# Designing a minibinder against a Neisseriaceae lipoprotein

The target was the ABC-type transport auxiliary lipoprotein component domain-containing protein from Neisseriaceae.

Target sequence: MKTWLYLASLTVLAACSSTPTQHYQLPDSALLLPTQTAAQKVVSIKVVLSEPLNGSSLLYQSDANTLHIAQQNLWASPLHQSVATSLANKLNRQQSSLHFRPADLNHANPNTLTVYLDRFQGSYMGDTEINGYVQWHDQRMRPVRAVTPQQGNGYDAMLRSLDAGLNQIAAQIVMP

Starting binder: SELERAVEERMEFVRAQGPDEFRNEIERLLAMARSDDPEARRKARKRAKNLLAILASDFGFQGSLSD

Backbone model:
Amino acid sequence: MKTWLYLASLTVLAACSSTPTQHYQLPDSALLLPTQTAAQKVVSIKVVLSEPLNGSSLLYQSDANTLHIAQQNLWASPLHQSVATSLANKLNRQQSSLHFRPADLNHANPNTLTVYLDRFQGSYMGDTEINGYVQWHDQRMRPVRAVTPQQGNGYDAMLRSLDAGLNQIAAQIVMP
Amino acid sequence: SELERAVEERMEFVRAQGPDEFRNEIERLLAMARSDDPEARRKARKRAKNLLAILASDFGFQGSLSD
């Protein structure tokens, strides 16, 4: 009787210690600034994430009203920083009128684009969802949304789909 | 097909042995896999492979399909 309880306790402890944590880098999140031309106005990108997007876990919608918050699959860097960098890269590739960069903690730039996100997740439906709105420094606001099919399986494929979704968000930001 | 059977068998295993928090998704996929609509069966297979990969990554579950 007591031997069984001891063995059961050891089994539980061993199982808990054997699950490795993985850290993921958002694609296109290394900053690639083009040369700024004299005609370009500088825009700083600030990303604001709702809970639970502001945590470290990857997110998967497992049902219409259920969100799985991954305990073993985490963002390698703060997500708001990675998204700001990715959007800067994408916006600079998609137009030439403005020069975008992530907000600089050591410099104030009043010309700020604030990107508010309340969805950044995979889904049981086989796609990823990015949702929110953007606000320019003059208070103009525009809703943004991308629902992007996922090609392939697991969190690696989810990240590629989210990256394609961010490319669509960038296109919506610069739409006339 | 052999792939369709393998996916359904893995989903039945996951229903019996996997985390309860994915129960609704698992039941939905099994219902789709048993549909007489070929498109529903194809969609179920695609979504099941993704779920199995997520379960392997989050829970160390050996239900993922490598092929």

All structures and binding effects described here were predicted by computation, and none was an experimental observation.

## The surface around target Y60, H68 and Y155

The first mutant was F22->V/K46->V. Binder F22, in helix 2, lay against target Y60, S62 and H68, while K46, in helix 3, only grazed target Q150, Q151 and N153. The modelled interaction got much weaker than that of the parent sequence, meaning the best design so far. No reliable binding pose emerged. Valine was probably too small to replace the ring, although the two substitutions were not separated.

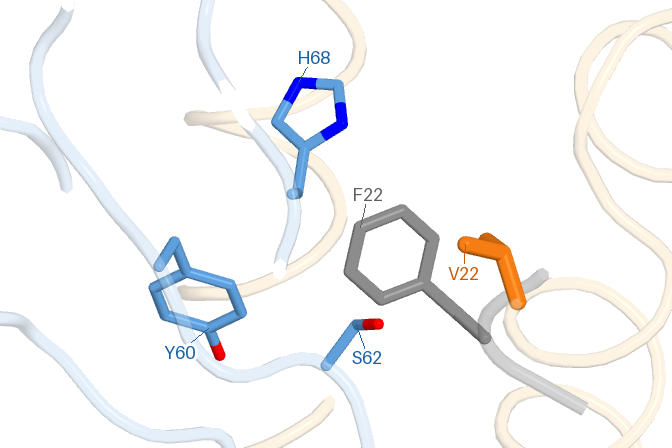
F22->V beside target Y60, S62 and H68, with the old side chain gray, the new one orange and target residues blue. Here and below, any dashes link polar atoms that lie close in one sampled model; the text follows the consensus of the predictions, so the two can differ.

F22->L/F59->A changed the same position along with binder F59, a helix 3 residue resting on target H68. This was a far poorer predicted binder, with no dependable placement on the target. Leucine kept position 22 hydrophobic, so the loss suggested that a flat aromatic face mattered at one or both sites.

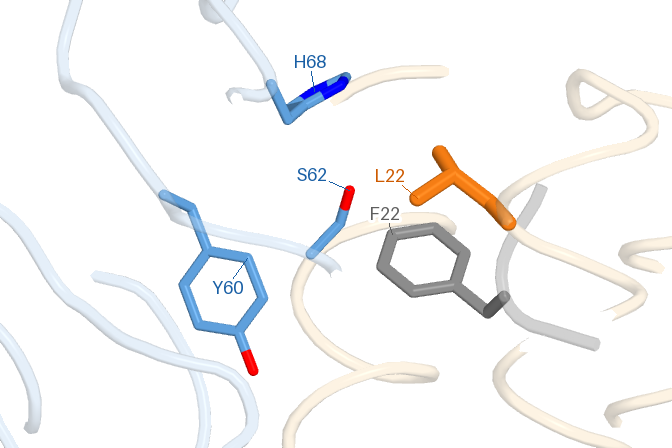
F22->L with target Y60, S62 and H68.

In F22->P/N50->D, the accompanying change fell on binder N50, in helix 3, which hydrogen-bonded to target Q150, to the backbone of G154 and, through its own backbone, to N153. The modelled interaction weakened greatly, leaving the pose uncertain. Proline could have distorted helix 2, and aspartate lacked the amide's hydrogen-bond donor; either might have been responsible.

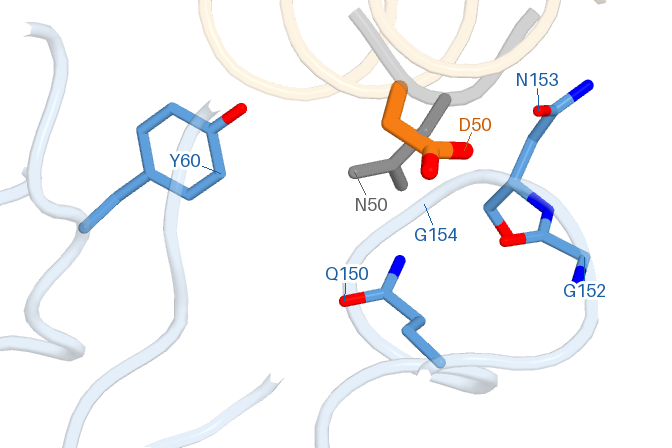
N50->D with target Y60, Q150, G152, N153 and G154.

I54->K replaced a helix 3 side chain nestled against target Y60 and Y155. Predicted binding became far poorer, and no convincing complex formed. Burying a charge against these rings probably cost too much in lost hydration.

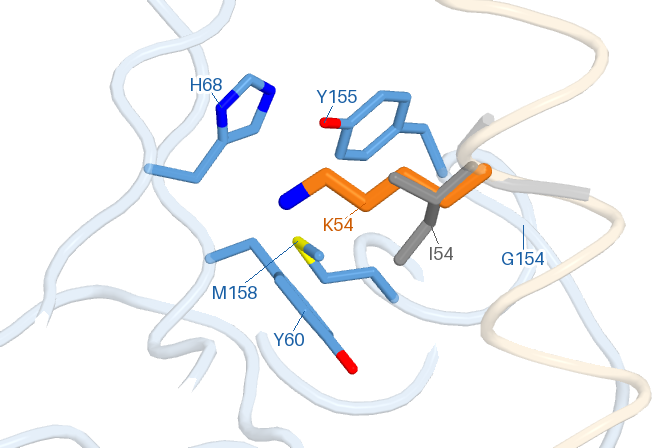
I54->K, laid onto the parent's pose, with target Y60, H68, Y155 and M158.

R28->L/S57->F altered helices 2 and 3. Binder R28 formed a salt bridge with target D63 and leaned on Y124, while binder S57 sat against target Y155 and made a backbone hydrogen bond to N73. The modelled interaction was much weaker, without a trustworthy pose. Lost charge pairing or crowding by the new ring could each have contributed.

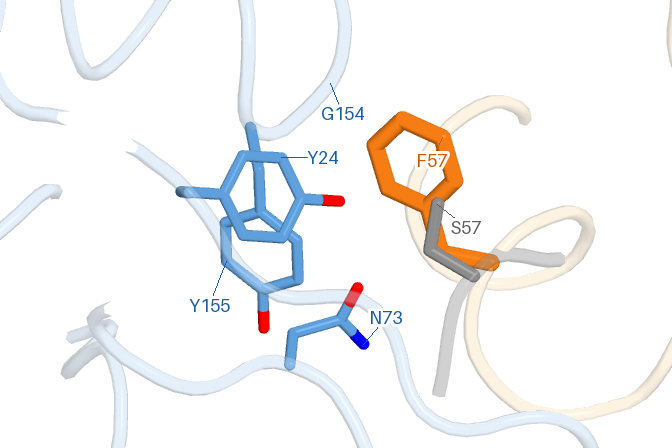
S57->F, laid onto the parent's pose, with target Y24, N73, G154 and Y155.

F59->T exchanged only the binder ring at position 59, which rested on target H68. The result was a poorer predicted binder. Threonine merely brushed target T19, apparently too short to cover the histidine.

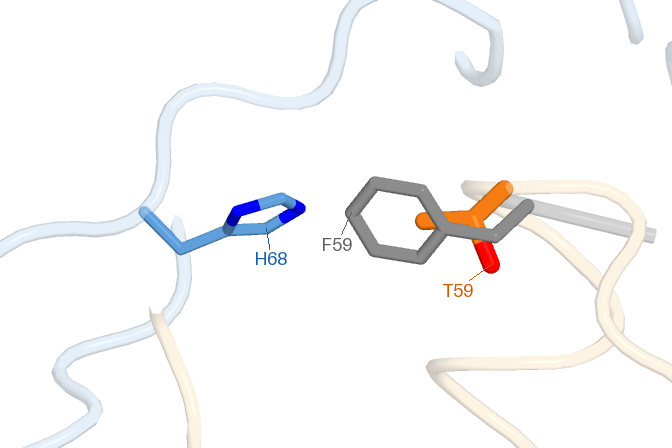
F59->T with target H68.

In N24->Y/I54->F, the residues replaced were binder N24, hydrogen-bonded to target D63 from helix 2, and binder I54, against target Y60 and Y155. The modelled interaction got weaker. Binder Y24 found no lasting partner, whereas F54 touched target Y60, G154, Y155 and M158. Meanwhile binder E25 lost its hold on target Y60, and binder R28 came away from target Y124. The larger ring may have displaced these neighbours, though losing the bond to D63 was another possible cause.

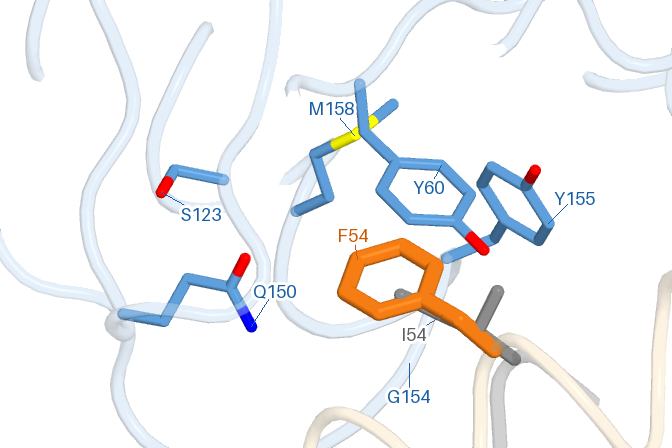
I54->F with target Y60, G154, Y155 and M158.

D58->L replaced a helix 3 carboxylate that hydrogen-bonded to target H68, N73 and Y155 and lay against A70. It gave a far poorer predicted binder that could not be placed reliably. Leucine's side chain, similar in shape but unable to accept hydrogen bonds, probably left those polar groups unsatisfied.

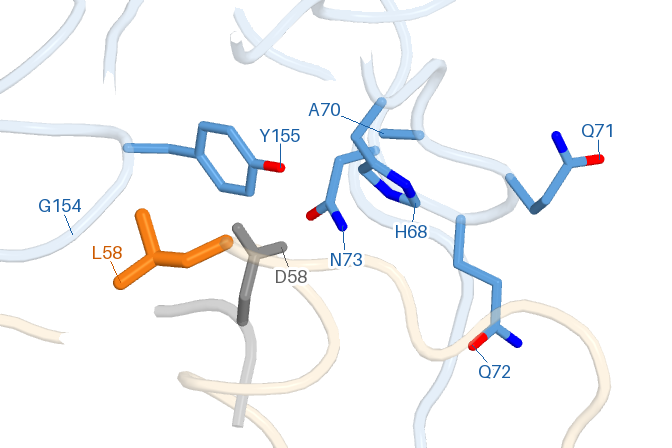
D58->L with target H68, A70, N73 and Y155.

L51->T changed a helix 3 residue that only skimmed target Y60. The modelled interaction weakened. Threonine skimmed Y60 too, and binder E21 gained contact with target T66, but binder E21, N24 and E25 lost their hydrogen bonds to target H68, D63 and Y60, respectively. A beta-branched residue, less suited to a helix, may have disturbed how helix 3 supported helix 2.

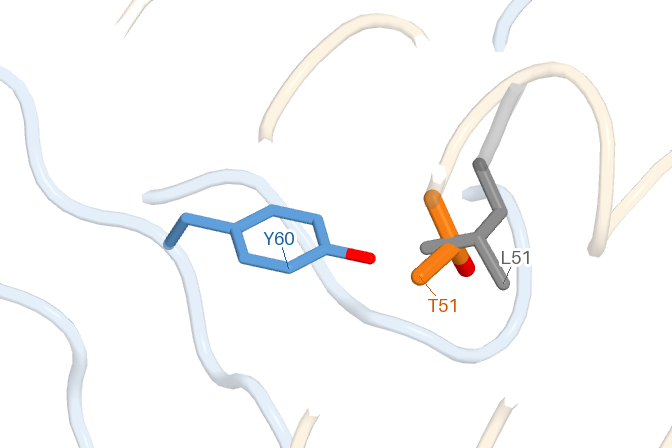
L51->T with target Y60.

## The region around target Y124 and M125

E25->K/K46->M paired a change at the peripheral binder K46 with a charge reversal at E25, in helix 2, which hydrogen-bonded to target Y60 and lay against both Y60 and Y124. The modelled interaction became much weaker. Binder K25 turned to target S62 and D63, forming a salt bridge with the latter, while binder M46 grazed target N153 and the binder F59 backbone bonded to target T19. However, binder E21 and N24 lost their hydrogen bonds, and F22 left target Y60. The new salt bridge probably came at the expense of a better arrangement, although K25 was not tested alone.

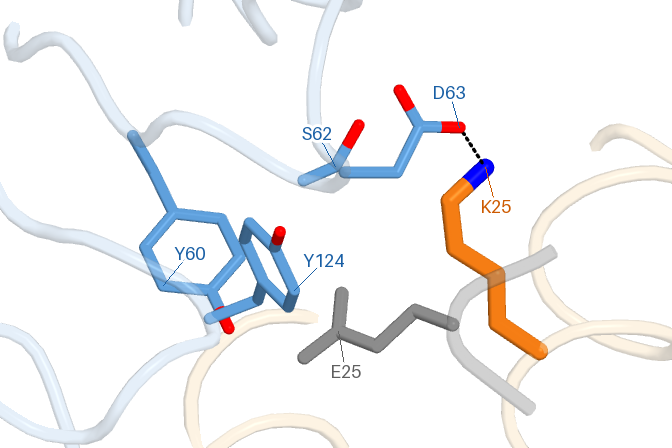
E25->K with target Y60, S62, D63 and Y124.

R47->L replaced a helix 3 arginine that lay on target M125 and hydrogen-bonded to its backbone. This mutant was a better predicted binder and became the parent sequence. Leucine made only glancing contact with target Y124, M125 and G126, so the contacts did not explain the gain. Possibly the arginine had cost more in lost hydration and flexibility than its bond repaid.

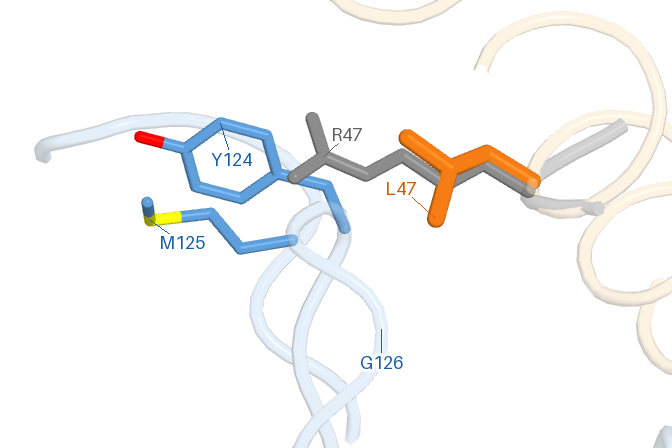
R47->L with target Y124, M125 and G126.

R10->T/K43->R changed binder residues in helices 1 and 3, neither in steady contact with the target. The modelled interaction got stronger, and both substitutions joined L47 in the parent sequence. Binder R43 now hydrogen-bonded to the backbone of target M125, binder L47 settled against that methionine, and the binder E21 backbone bonded to target S62. Arginine had seemingly recovered the bond once made from position 47, a helical turn away. Binder T10 had no lasting contact, but an indirect contribution could not be excluded.

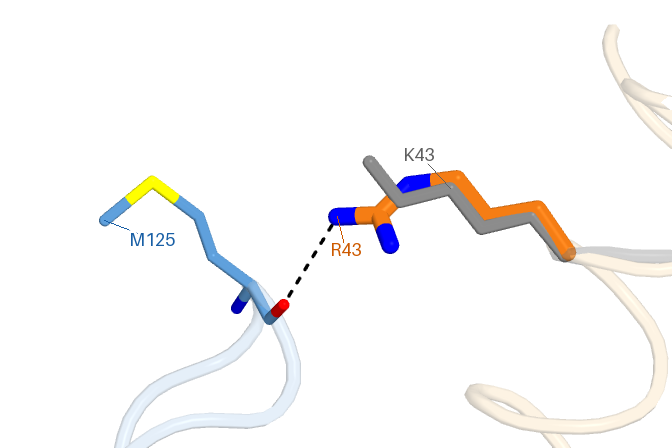
K43->R with target M125.

## Outlying positions and the rim near target T19

E12->A removed a helix 1 charge with no regular partner on the target. The modelled interaction stayed about the same, and the parent sequence was kept. Alanine found no partner either, and a new backbone hydrogen bond from binder G60 to target T19 brought no evident benefit.

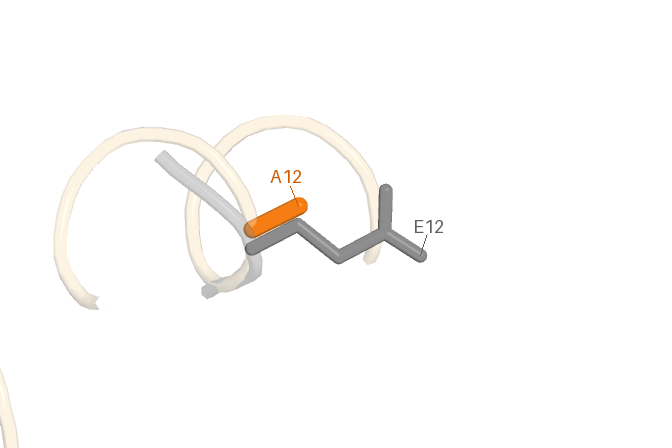
E12->A, with no target residue close enough to draw.

E12->A/E39->D repeated that substitution and shortened a helix 3 glutamate that also lacked steady target contact. The mutant was about as good a predicted binder as its parent and was not adopted. Neither new residue engaged the target, which likely explained the indifference.

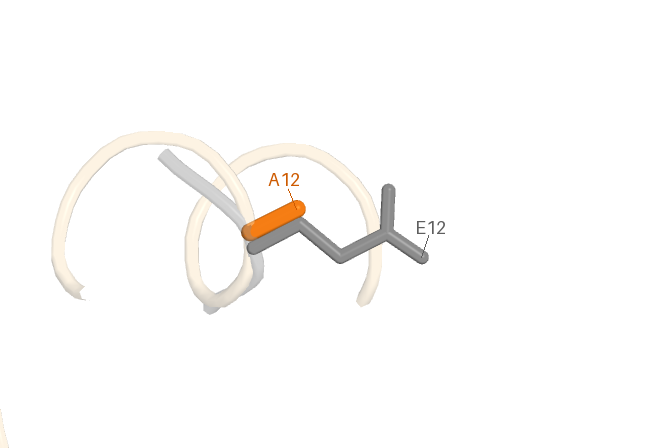
E12->A in the double mutant, with no target residue near enough to show.

D20->N/L51->A involved binder D20, in helix 2 and without a target partner, and L51, which skimmed target Y60. Predicted binding hardly moved, so the parent sequence stood. Binder N20 remained unengaged and A51 still skimmed Y60, while hydrogen bonds appeared from binder D58 to the target Q72 backbone and from the binder G60 backbone to target T19. Alanine may have suited the helix better than threonine had, although the parent and the accompanying substitution also differed.

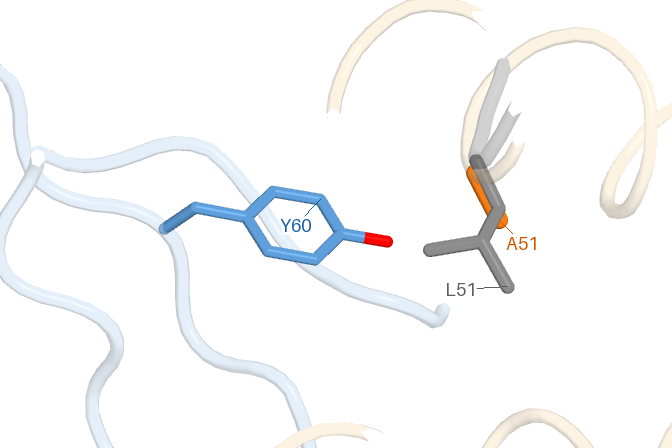
L51->A with target Y60.

G60->L added a side chain to a binder loop residue that lightly touched target T19. A poorer predicted binder resulted. Leucine pressed against T19 and the binder shifted on the target, suggesting that glycine's small size or backbone freedom had helped it sit well.

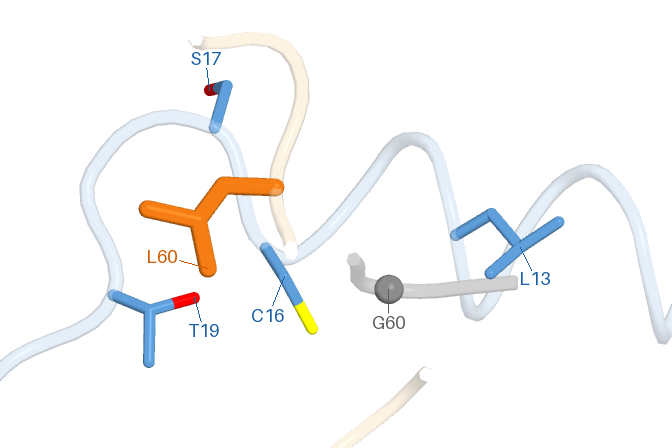
G60->L, with the old binder laid onto the new pose, beside target L13, C16, S17 and T19.

F59->Y added a hydroxyl to the binder ring lying on target H68. The modelled interaction was essentially unchanged, and the parent sequence remained. Tyrosine kept the contact that threonine had lost, consistent with the ring being the useful feature.

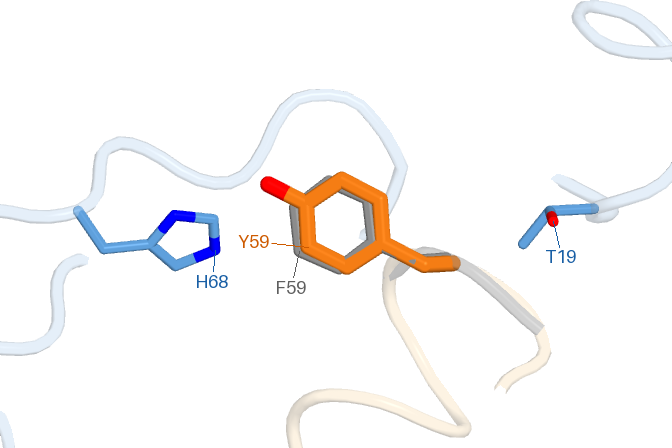
F59->Y with target T19 and H68.

S64->T added a methyl group to a binder loop residue without persistent target contact. It made neither a better nor a poorer predicted binder and was not carried forward. Threonine also stayed free of the target, presumably leaving the methyl little to affect.

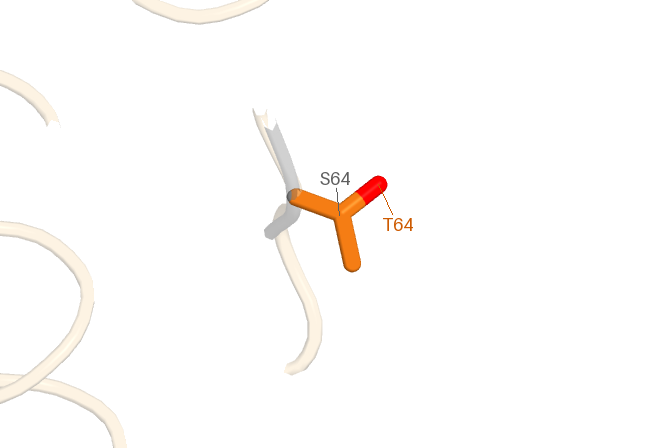
S64->T, with no target residue within drawing range.

## The interface as a whole

The best design carried R10->T/K43->R/R47->L. It was a far better predicted binder than the starting design, with a confidently modelled interface.

Final binder: SELERAVEETMEFVRAQGPDEFRNEIERLLAMARSDDPEARRRARKLAKNLLAILASDFGFQGSLSD

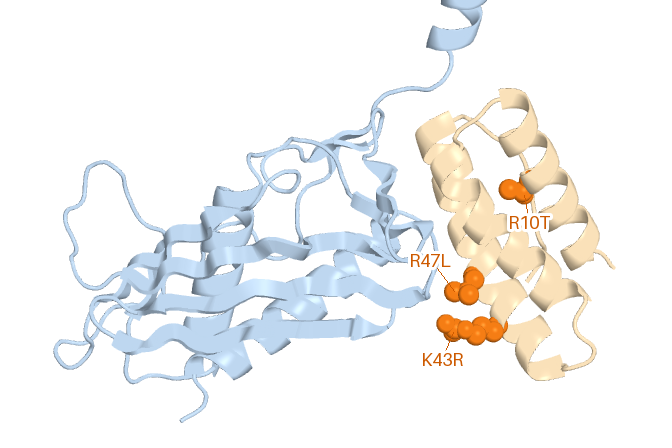
The final complex, with the target pale blue, the binder pale orange and side chains that differ from the start as orange spheres.

On binder helix 3, the predictions favored a compact hydrophobic I54 against target Y60 and Y155, a hydrogen-bonding D58 facing target H68, N73 and Y155, and an aromatic ring at position 59 on target H68. Beside target M125, they favored leucine at binder position 47, probably helped by arginine at 43 reaching the target backbone. They also supported keeping the binder's aromatic F22, polar N24 and N50, acidic E25, long basic R28 and small S57, although that evidence came only from double mutants.

The changes to avoid in the binder, by these predictions, were lysine at 54, a nonpolar replacement for D58, threonine at 51 or 59, bulk at G60 and probably a positive charge at 25. Added contacts with target T19 brought no clear gain. The favored designs adjusted the edge near target M125 while preserving the packing and hydrogen bonds around target Y60, H68 and Y155.